User: A tryptophan on one helix of my target lies against both a loop and a helix of a 63-residue minibinder. The target is an SseB protein N-terminal domain-containing protein from Geobacteraceae.

Target sequence: MTKLDEALVELRQNMDDPKCQSKYYDLFLNASFFVPTWEEEQDPTQEVAPEGENRVAPLILEYEGNDYLLLFDTLERLNGWAKKEVTYVEVPGHVLAATSADPLHWALNVETEFAKPFIPAEIAWLKEVVEQCEKQATGKGA

Starting binder: SNSNYNVSENEELKKEPSEILKEIGSGEEFIKLAEKIAKGLRKALEKKEAKLSEYSSEKLKAQ

In silico complex, binder last:
Amino acid sequence: MTKLDEALVELRQNMDDPKCQSKYYDLFLNASFFVPTWEEEQDPTQEVAPEGENRVAPLILEYEGNDYLLLFDTLERLNGWAKKEVTYVEVPGHVLAATSADPLHWALNVETEFAKPFIPAEIAWLKEVVEQCEKQATGKGA
Amino acid sequence: SNSNYNVSENEELKKEPSEILKEIGSGEEFIKLAEKIAKGLRKALEKKEAKLSEYSSEKLKAQ
């Protein structure tokens, strides 16, 4: 059981408590996550500029009209869910939030006792938190 | 101020999680929602894997 798991258990029982909320999200933003990926083959005869299209794409699955990015805080959880070897990238939580665009859900640690869905409003809020933290860290220059 | 990303350093933003989290529910409601989503995503993965297997088999046969 990770520290993030412990904080989730407390948050689930105290959803209105700002201390439980802050504890969970602070741990999330400062942890790293395994994000399963898949390669889309590019047509090698296609001359089109390959920016972003030569990249390994994160695995996104649709459920009830919503797109979910899968993330796992341990490789064991990713492998347990995938039931085979899959490619992945390791991404800090604050990077996930800062780079999230458009309505996207996250599904953390699915098929474990510590699964948590993240909704788009939540992700947008996390992105704002990260942006503010980065402004403070850079000093803004005046 | 440091390399850490902390919600508590952003006082204006501290209130937003409470309203967001009300949509998810707490305790048993939270767990049931997470389980429903996981089941749906499992089905979505299985469909994607089945299609990938079909495409691989067709490509081998087509040559």
């Amino acid at each position: 059981m990770t520290k993030l798991d412990e904080a989730l258990v407390e948050l689930r029982q105290n959803m209105d408590d700002p201390k439980c909320q802050s504890k969970y999200y602070d741990l999330f933003l400062n942890a790293s996550f395994f994000v399963p990926t898949w390669e889309e083959e590019q047509d090698p005869t296609q001359e089109v500029a390959p920016e972003g299209e030569n990249r390994v794409a994160p695995l996104i699955l649709e459920y009830e009209g919503n797109d979910y990015l899968l993330l796992f805080d341990t490789l064991e959880r990713l492998n347990g869910w995938a039931k085979k070897e899959v490619t992945y990238v390791e991404v800090p939580g604050h990077v996930l939030a800062a780079t999230s665009a458009d309505p996207l859900h996250w599904a953390l640690n699915v098929e474990t006792e510590f699964a948590k869905p993240f909704i788009p409003a939540e992700i947008a809020w996390l992105k704002e938190v990260v942006e503010q933290c980065e402004k403070q860290a850079t000093g803004k220059g005046a | 101020s440091n390399s850490n990303y902390n919600v508590s350093e952003n006082e204006e933003l501290k209130k937003e999680p409470s309203e967001i989290l009300k949509e998810i529910g707490s305790g048993e409601e939270f767990i049931k929602l997470a389980e429903k989503i996981a089941k749906g995503l499992r089905k979505a993965l299985e469909k994607k894997e089945a299609k990938l297997s079909e495409y691989s088999s067709e490509k081998l046969k087509a040559q």

How should I judge mutations to this binder?

Reply: Compare each step with the incumbent, the best design so far, on which its mutations are made. All structures and outcomes here are computed, with none measured by experiment.

User: Does L45Y weaken binding?

Reply: No, it is predicted to be about equivalent. In the binder's second helix, Leu45 rests against the target's Trp81. Tyrosine keeps that contact and reaches target Leu59, but binder Leu52 loses target Trp38, which may offset the gain. The starting design remains the incumbent.

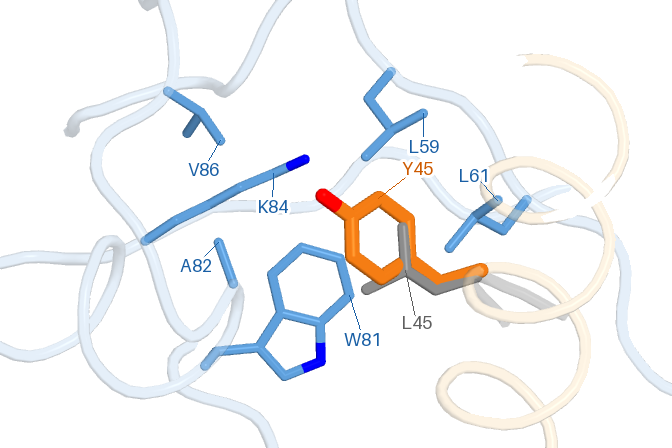
L45Y is shown near target Leu59, Leu61 and Trp81, with the old side chain gray, the new one orange and target residues blue. In every panel, a dashed line is a polar contact in that particular model; the description keeps to bonds found in a majority of the models.

User: Is I24Y a gain or a loss?

Reply: A predicted gain. Ile24, in the binder's first helix, only grazes the target. Tyrosine lies against target Met15, Pro117, Ile119 and Glu122, hydrogen-bonding to Glu122 and to the backbone of Pro117 and Ile119. Its ring probably spans a gap that isoleucine cannot, bringing a hydroxyl to polar partners. I24Y is carried forward.

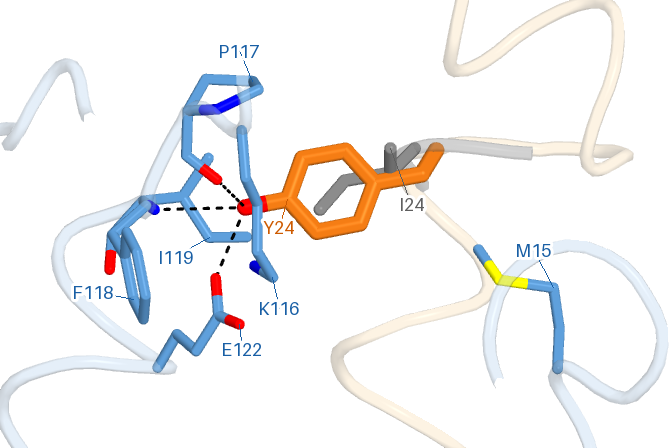
I24Y is shown with target Met15, Pro117, Ile119 and Glu122.

User: Does the design bind better with L52N?

Reply: No, about the same in the prediction. Asparagine in the second helix still meets target Trp38, as leucine does, suggesting that this contact does not require a hydrophobic side chain. The incumbent keeps Leu52.

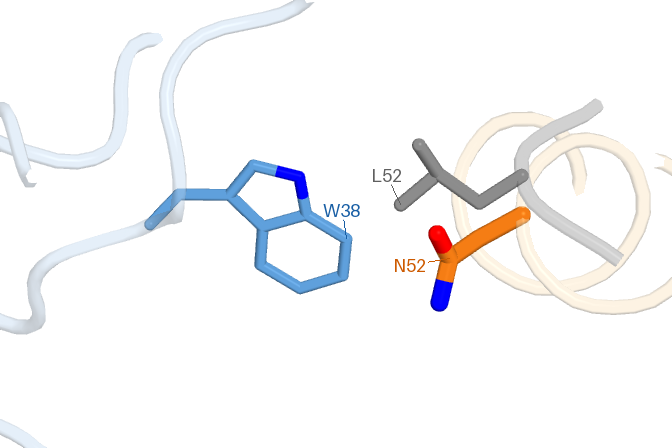
L52N is shown beside target Trp38.

User: With E16F, P17E and L41E together, does it bind less or more avidly than the incumbent?

Reply: Far less avidly, by prediction. In the incumbent, binder Glu16 touches target Trp125, binder Pro17 meets target Gln21, Tyr25 and Trp125, and binder Leu41 sits against target Leu61 and Tyr68. The variant cannot be placed reliably, so its contacts are unknown. Putting carboxylates against largely nonpolar patches is plausibly costly, but no single mutation can be blamed. All are dropped.

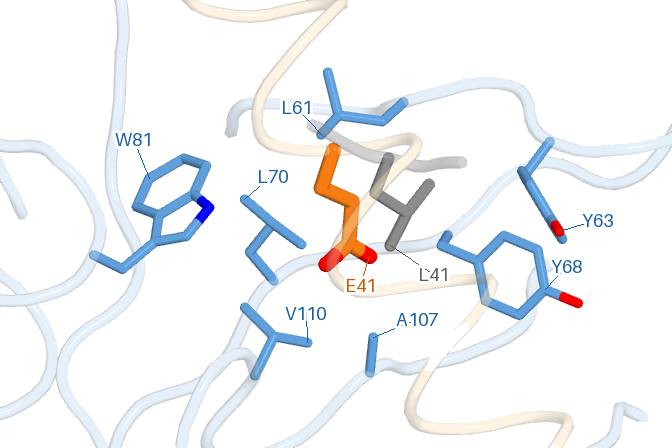
L41E is shown with target Leu61, Tyr63, Tyr68 and Leu70.

User: Does P17A alone make a weaker binder?

Reply: No, a stronger one is predicted. Alanine keeps target Gln21 and Trp125 while giving up Tyr25, which binder Leu21 now touches. Binder Val7 and Leu33 also gain contacts, and binder Ile20 loses some. Alanine suits a helix better than proline and may let the first helix settle differently. P17A joins I24Y in the incumbent.

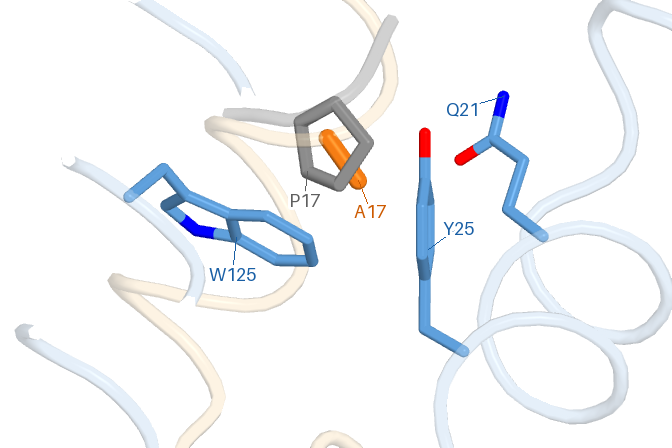
P17A is shown with target Gln21, Tyr25 and Trp125.

User: Is E9M a gain or a loss for binding?

Reply: Seemingly neither; the prediction is a wash. Glu9, in the binder's opening loop, hardly reaches target Gln136, whereas methionine rests on both Gln136 and Cys133. Binder Val7 loses target Val129, so one contact may simply be traded for another. Glu9 stays.

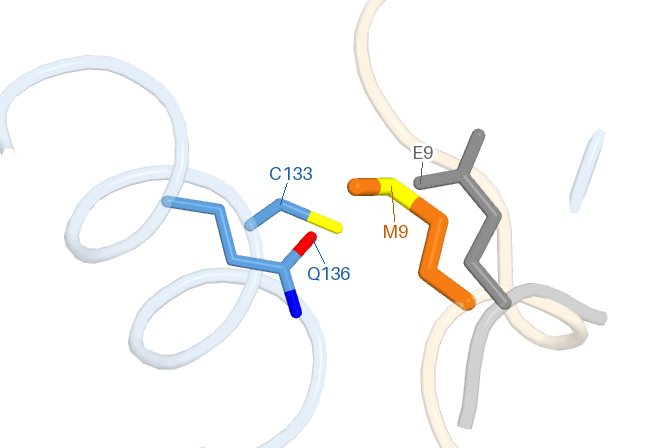
E9M is shown with target Cys133 and Gln136.

User: Does E16V improve binding?

Reply: No, computed binding is about the same. Binder Glu16 lies on target Trp125, close to the like charge of target Glu128. Valine keeps the tryptophan contact and removes that charge pairing, so the repulsion probably costs little. The mutation is not kept.

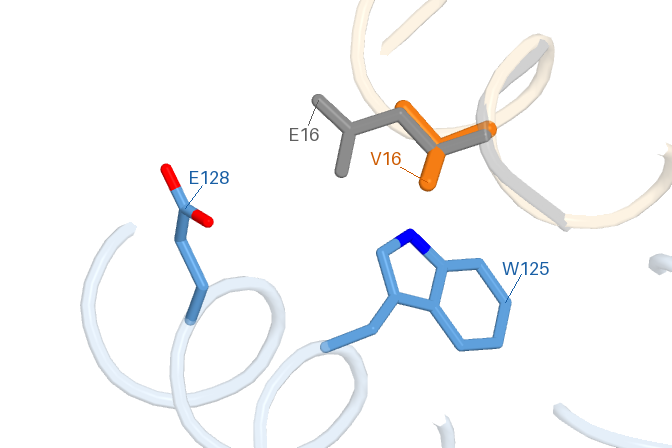
E16V is shown with target Trp125 and Glu128.

User: Do S3Y, F30W and L52W together make it bind less or more avidly?

Reply: Less avidly, the prediction says. Binder Tyr3 loses serine's hydrogen bond to target Asn30. Binder Trp30 keeps phenylalanine's partners and adds target Leu11 and Met15, while binder Trp52 spreads from target Trp38 onto a patch including Leu59, Trp81 and Val86. Binder Leu21 and Lys48 lose target Tyr25 and Leu59, respectively. Broader contact need not mean a better fit, and the cause is not isolated. The incumbent stands.

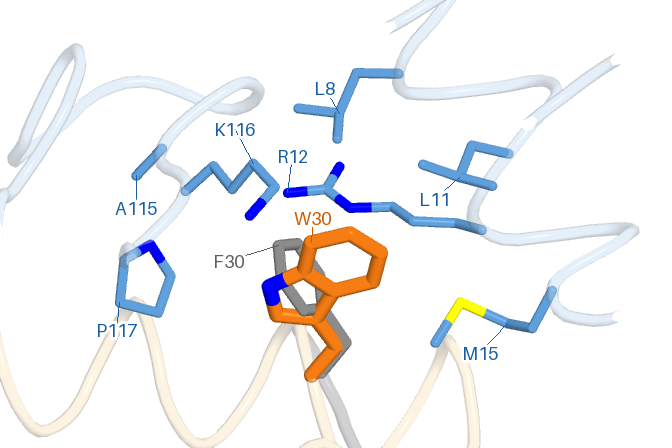
F30W is shown with target Leu8, Leu11, Arg12, Met15, Lys116 and Pro117.

User: Is binding weaker with N4P, F30L and L45F?

Reply: Not weaker, just equivalent as modelled. Proline in the opening loop loses the backbone hydrogen bond from binder Asn4 to target Asn30. Binder Leu30 keeps target Lys116 and Pro117 but exchanges Leu8 and Arg12 for Met15. Binder Phe45 keeps target Trp81 and exchanges Trp38 for Leu59. These effects may be small or may cancel, and none of the mutations is retained.

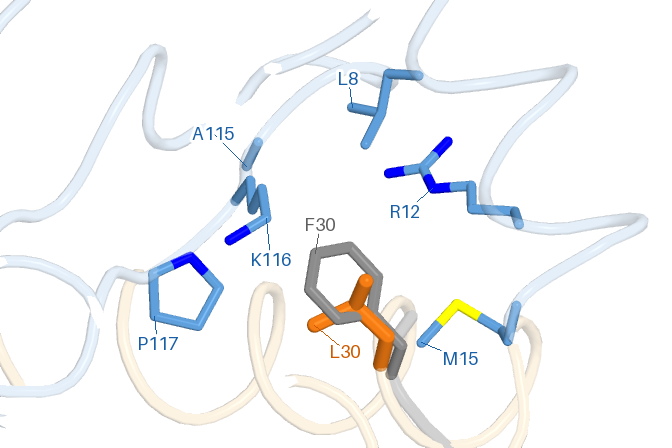
F30L is shown with target Leu8, Arg12, Met15, Lys116 and Pro117.

User: Are Y24Q, I37L and A38T a gain or a loss together?

Reply: A large predicted loss. Binder Gln24 still hydrogen-bonds to target Glu122 but lacks tyrosine's packing and its bonds to the backbone of target Pro117 and Ile119. In the second helix, binder Leu37 and Thr38 keep the old partners and add target Ala107 and Glu111, respectively, while binder Leu13 loses contacts elsewhere. Removing the tyrosine is a likely cause, given its earlier benefit, though the other mutations may contribute. The incumbent is unchanged.

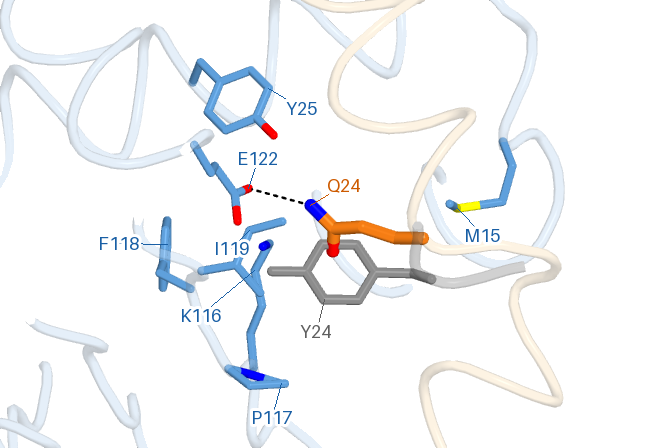
Y24Q is shown with target Pro117, Ile119 and Glu122.

User: Does it bind better with K14Y, A34T and A44G?

Reply: No, it is expected to bind worse. Binder Tyr14 settles on target Ser22, which lysine only brushes, and binder Thr34 keeps alanine's contact with target Ala115. Binder Gly44 nearly loses target Leu61, and binder Leu33 and Ala38 lose target Pro117 and Val110. Threonine and glycine both favor helices less than alanine, so they may unsettle the second helix, but their effects cannot be separated. The set is discarded.

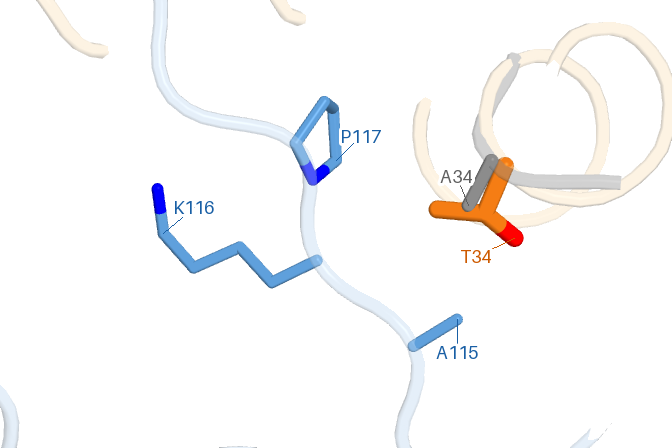
A34T is shown with target Ala115, Lys116 and Pro117.

User: Does the K59H variant bind less or more avidly?

Reply: About equally avidly, by prediction. Near the binder's C-terminus, Lys59 only skims target Glu41 in the incumbent, and histidine finds no lasting partner. There seems to be little to lose here. Lys59 stays.

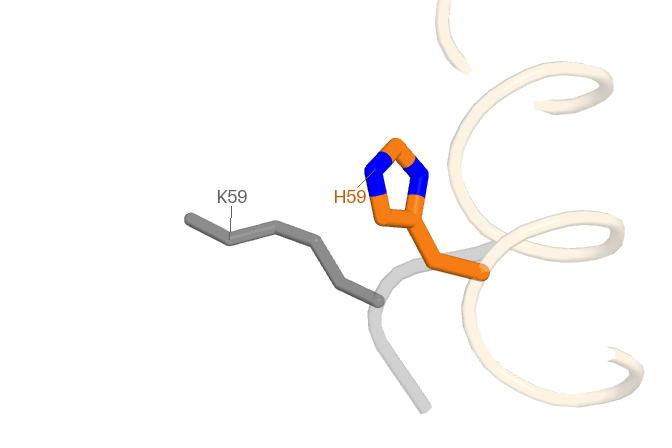
K59H is shown with the old binder laid onto the new pose and no target residue close enough to draw.

User: Does Y55F weaken binding?

Reply: No, the two are computed to be comparable. Binder Tyr55, late in the second helix, lies against target Gln42, Asp43 and Pro44, while phenylalanine scarcely reaches Gln42. Binder Leu21 gains target Met15. Either that compensates or the lost contacts matter little. The incumbent keeps tyrosine.

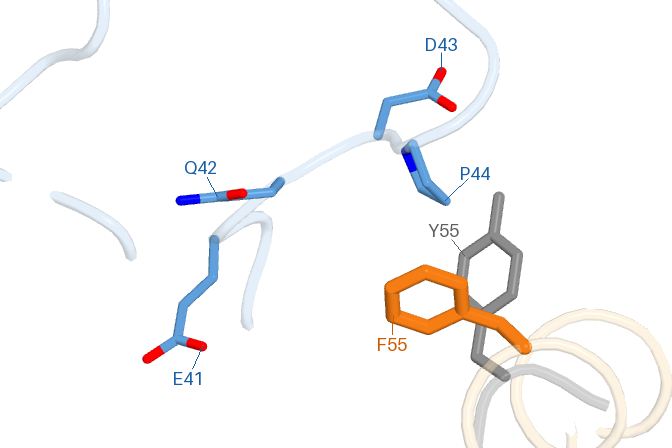
Y55F is shown with target Glu41, Gln42, Asp43 and Pro44.

User: Would you call K36H a gain or a loss?

Reply: Neither, on the prediction. Like lysine, histidine at this second-helix position touches target Tyr63, and it adds a hydrogen bond to target Glu64. Neighboring binder Ile37 loses its own contact with Tyr63, possibly cancelling the benefit. Lys36 remains.

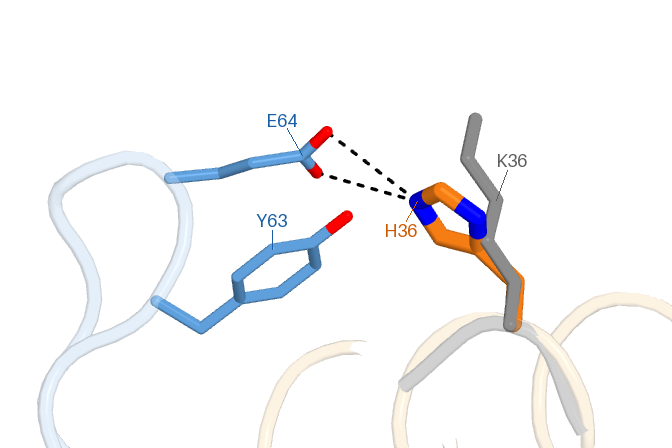
K36H is shown with target Tyr63 and Glu64.

User: Is binding better with L45E?

Reply: No, it is modelled as about the same. In the incumbent, binder Leu45 touches target Trp38 and Trp81, and glutamate retains only Trp81. Tolerance of a charge suggests that this position is partly exposed to solvent. The mutation is not carried forward.

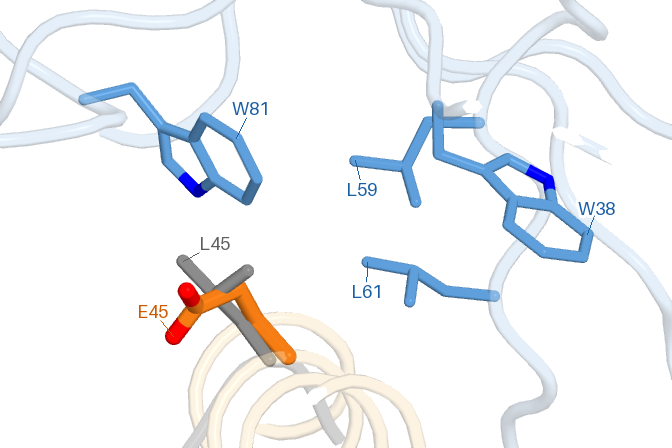
L45E is shown with target Trp38, Leu59, Leu61 and Trp81.

User: With K48Y, L52N and Y55D, does it bind less or more avidly?

Reply: About equally avidly in the prediction. Binder Tyr48 gives up lysine's contact with target Leu59 and only grazes Trp38. Binder Asn52 and Asp55 have no stable partners, leaving target Trp38 and the stretch from Gln42 to Pro44 behind. This end of the second helix apparently contributes little to the incumbent, which stays as it is.

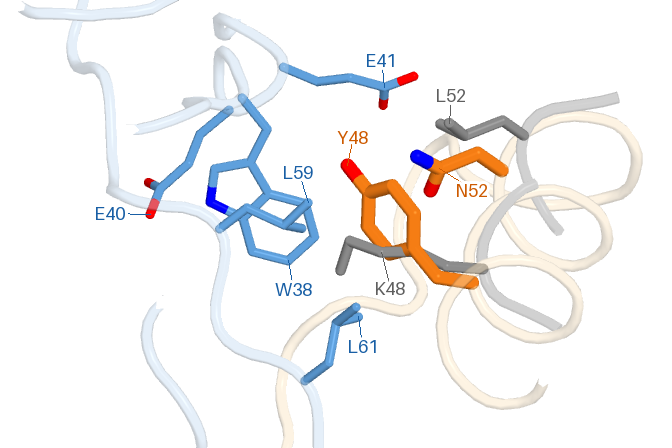
K48Y and L52N are shown with target Trp38, Leu59 and Leu61.

User: Do L13F, L45Y and K48F make a weaker binder?

Reply: Not weaker; it is predicted to be stronger. Binder Tyr45 leaves target Trp38 and covers Leu59, Leu61, Trp81 and Ala82. Binder Phe48 keeps lysine's partner, target Leu59, and adds Trp38 and Leu61. In the first helix, binder Phe13 keeps target Val129 and Gln132 but loses Glu128 and a backbone hydrogen bond to Trp125, which now bonds to binder Glu16.

The rings at 45 and 48, a helical turn apart, may jointly cover the hydrophobic patch. L45Y alone makes little difference in the starting design, however, and no mutation here can take sole credit. All three are kept.

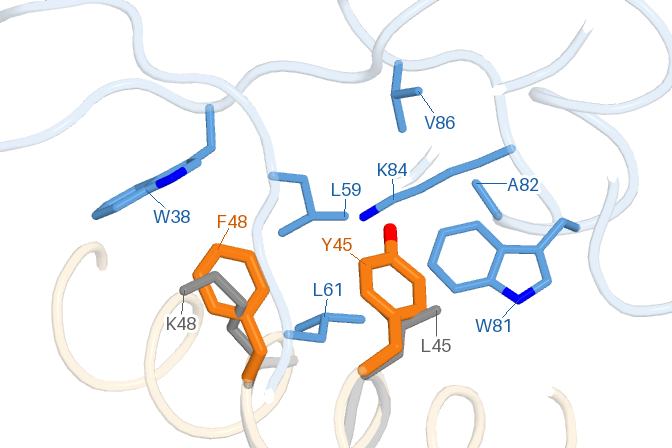
L45Y and K48F are shown with target Trp38, Leu59, Leu61, Trp81 and Ala82.

User: Which design is best overall?

Reply: The one carrying L13F, P17A, I24Y, L45Y and K48F. Its predicted binding is far better than that of the starting design, and its interface is modelled with confidence.

Final binder: SNSNYNVSENEEFKKEASEILKEYGSGEEFIKLAEKIAKGLRKAYEKFEAKLSEYSSEKLKAQ

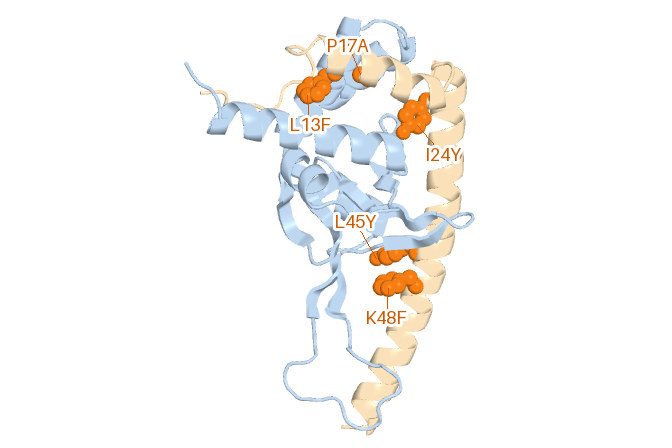
The final complex is shown with the target pale blue, the binder pale orange and the side chains that differ from the start as orange spheres.

User: What does this target want from a binder?

Reply: The predictions most clearly favor tyrosine at binder position 24, combining ring packing with hydrogen bonds around target Pro117, Ile119 and Glu122, and alanine over proline at 17, beside target Trp125. They also favor Phe13, Tyr45 and Phe48 as a set, with the latter two on the target's Leu59 and Leu61.

The rest of the modelled interface rests largely on nonpolar contacts whose individual worth is untested. Binder Tyr5 lies against target Leu29, His94 and Val130, and binder Val7 and Ile20 meet target Trp125. Binder Phe30, Ile37 and Leu41 follow the target's Pro117, Tyr68 and Leu61. Salt bridges join binder Arg42 to target Glu111 and binder Glu49 to target Lys84.

Single substitutions at binder positions 9, 16, 36, 45, 52, 55 and 59 make little predicted difference. The warnings all come from combined mutations and so are tentative: the predictions disfavor sets that put glutamate at 17 and 41, remove Tyr24, bring threonine to 34 and glycine to 44, or place bulkier aromatics at 3, 30 and 52.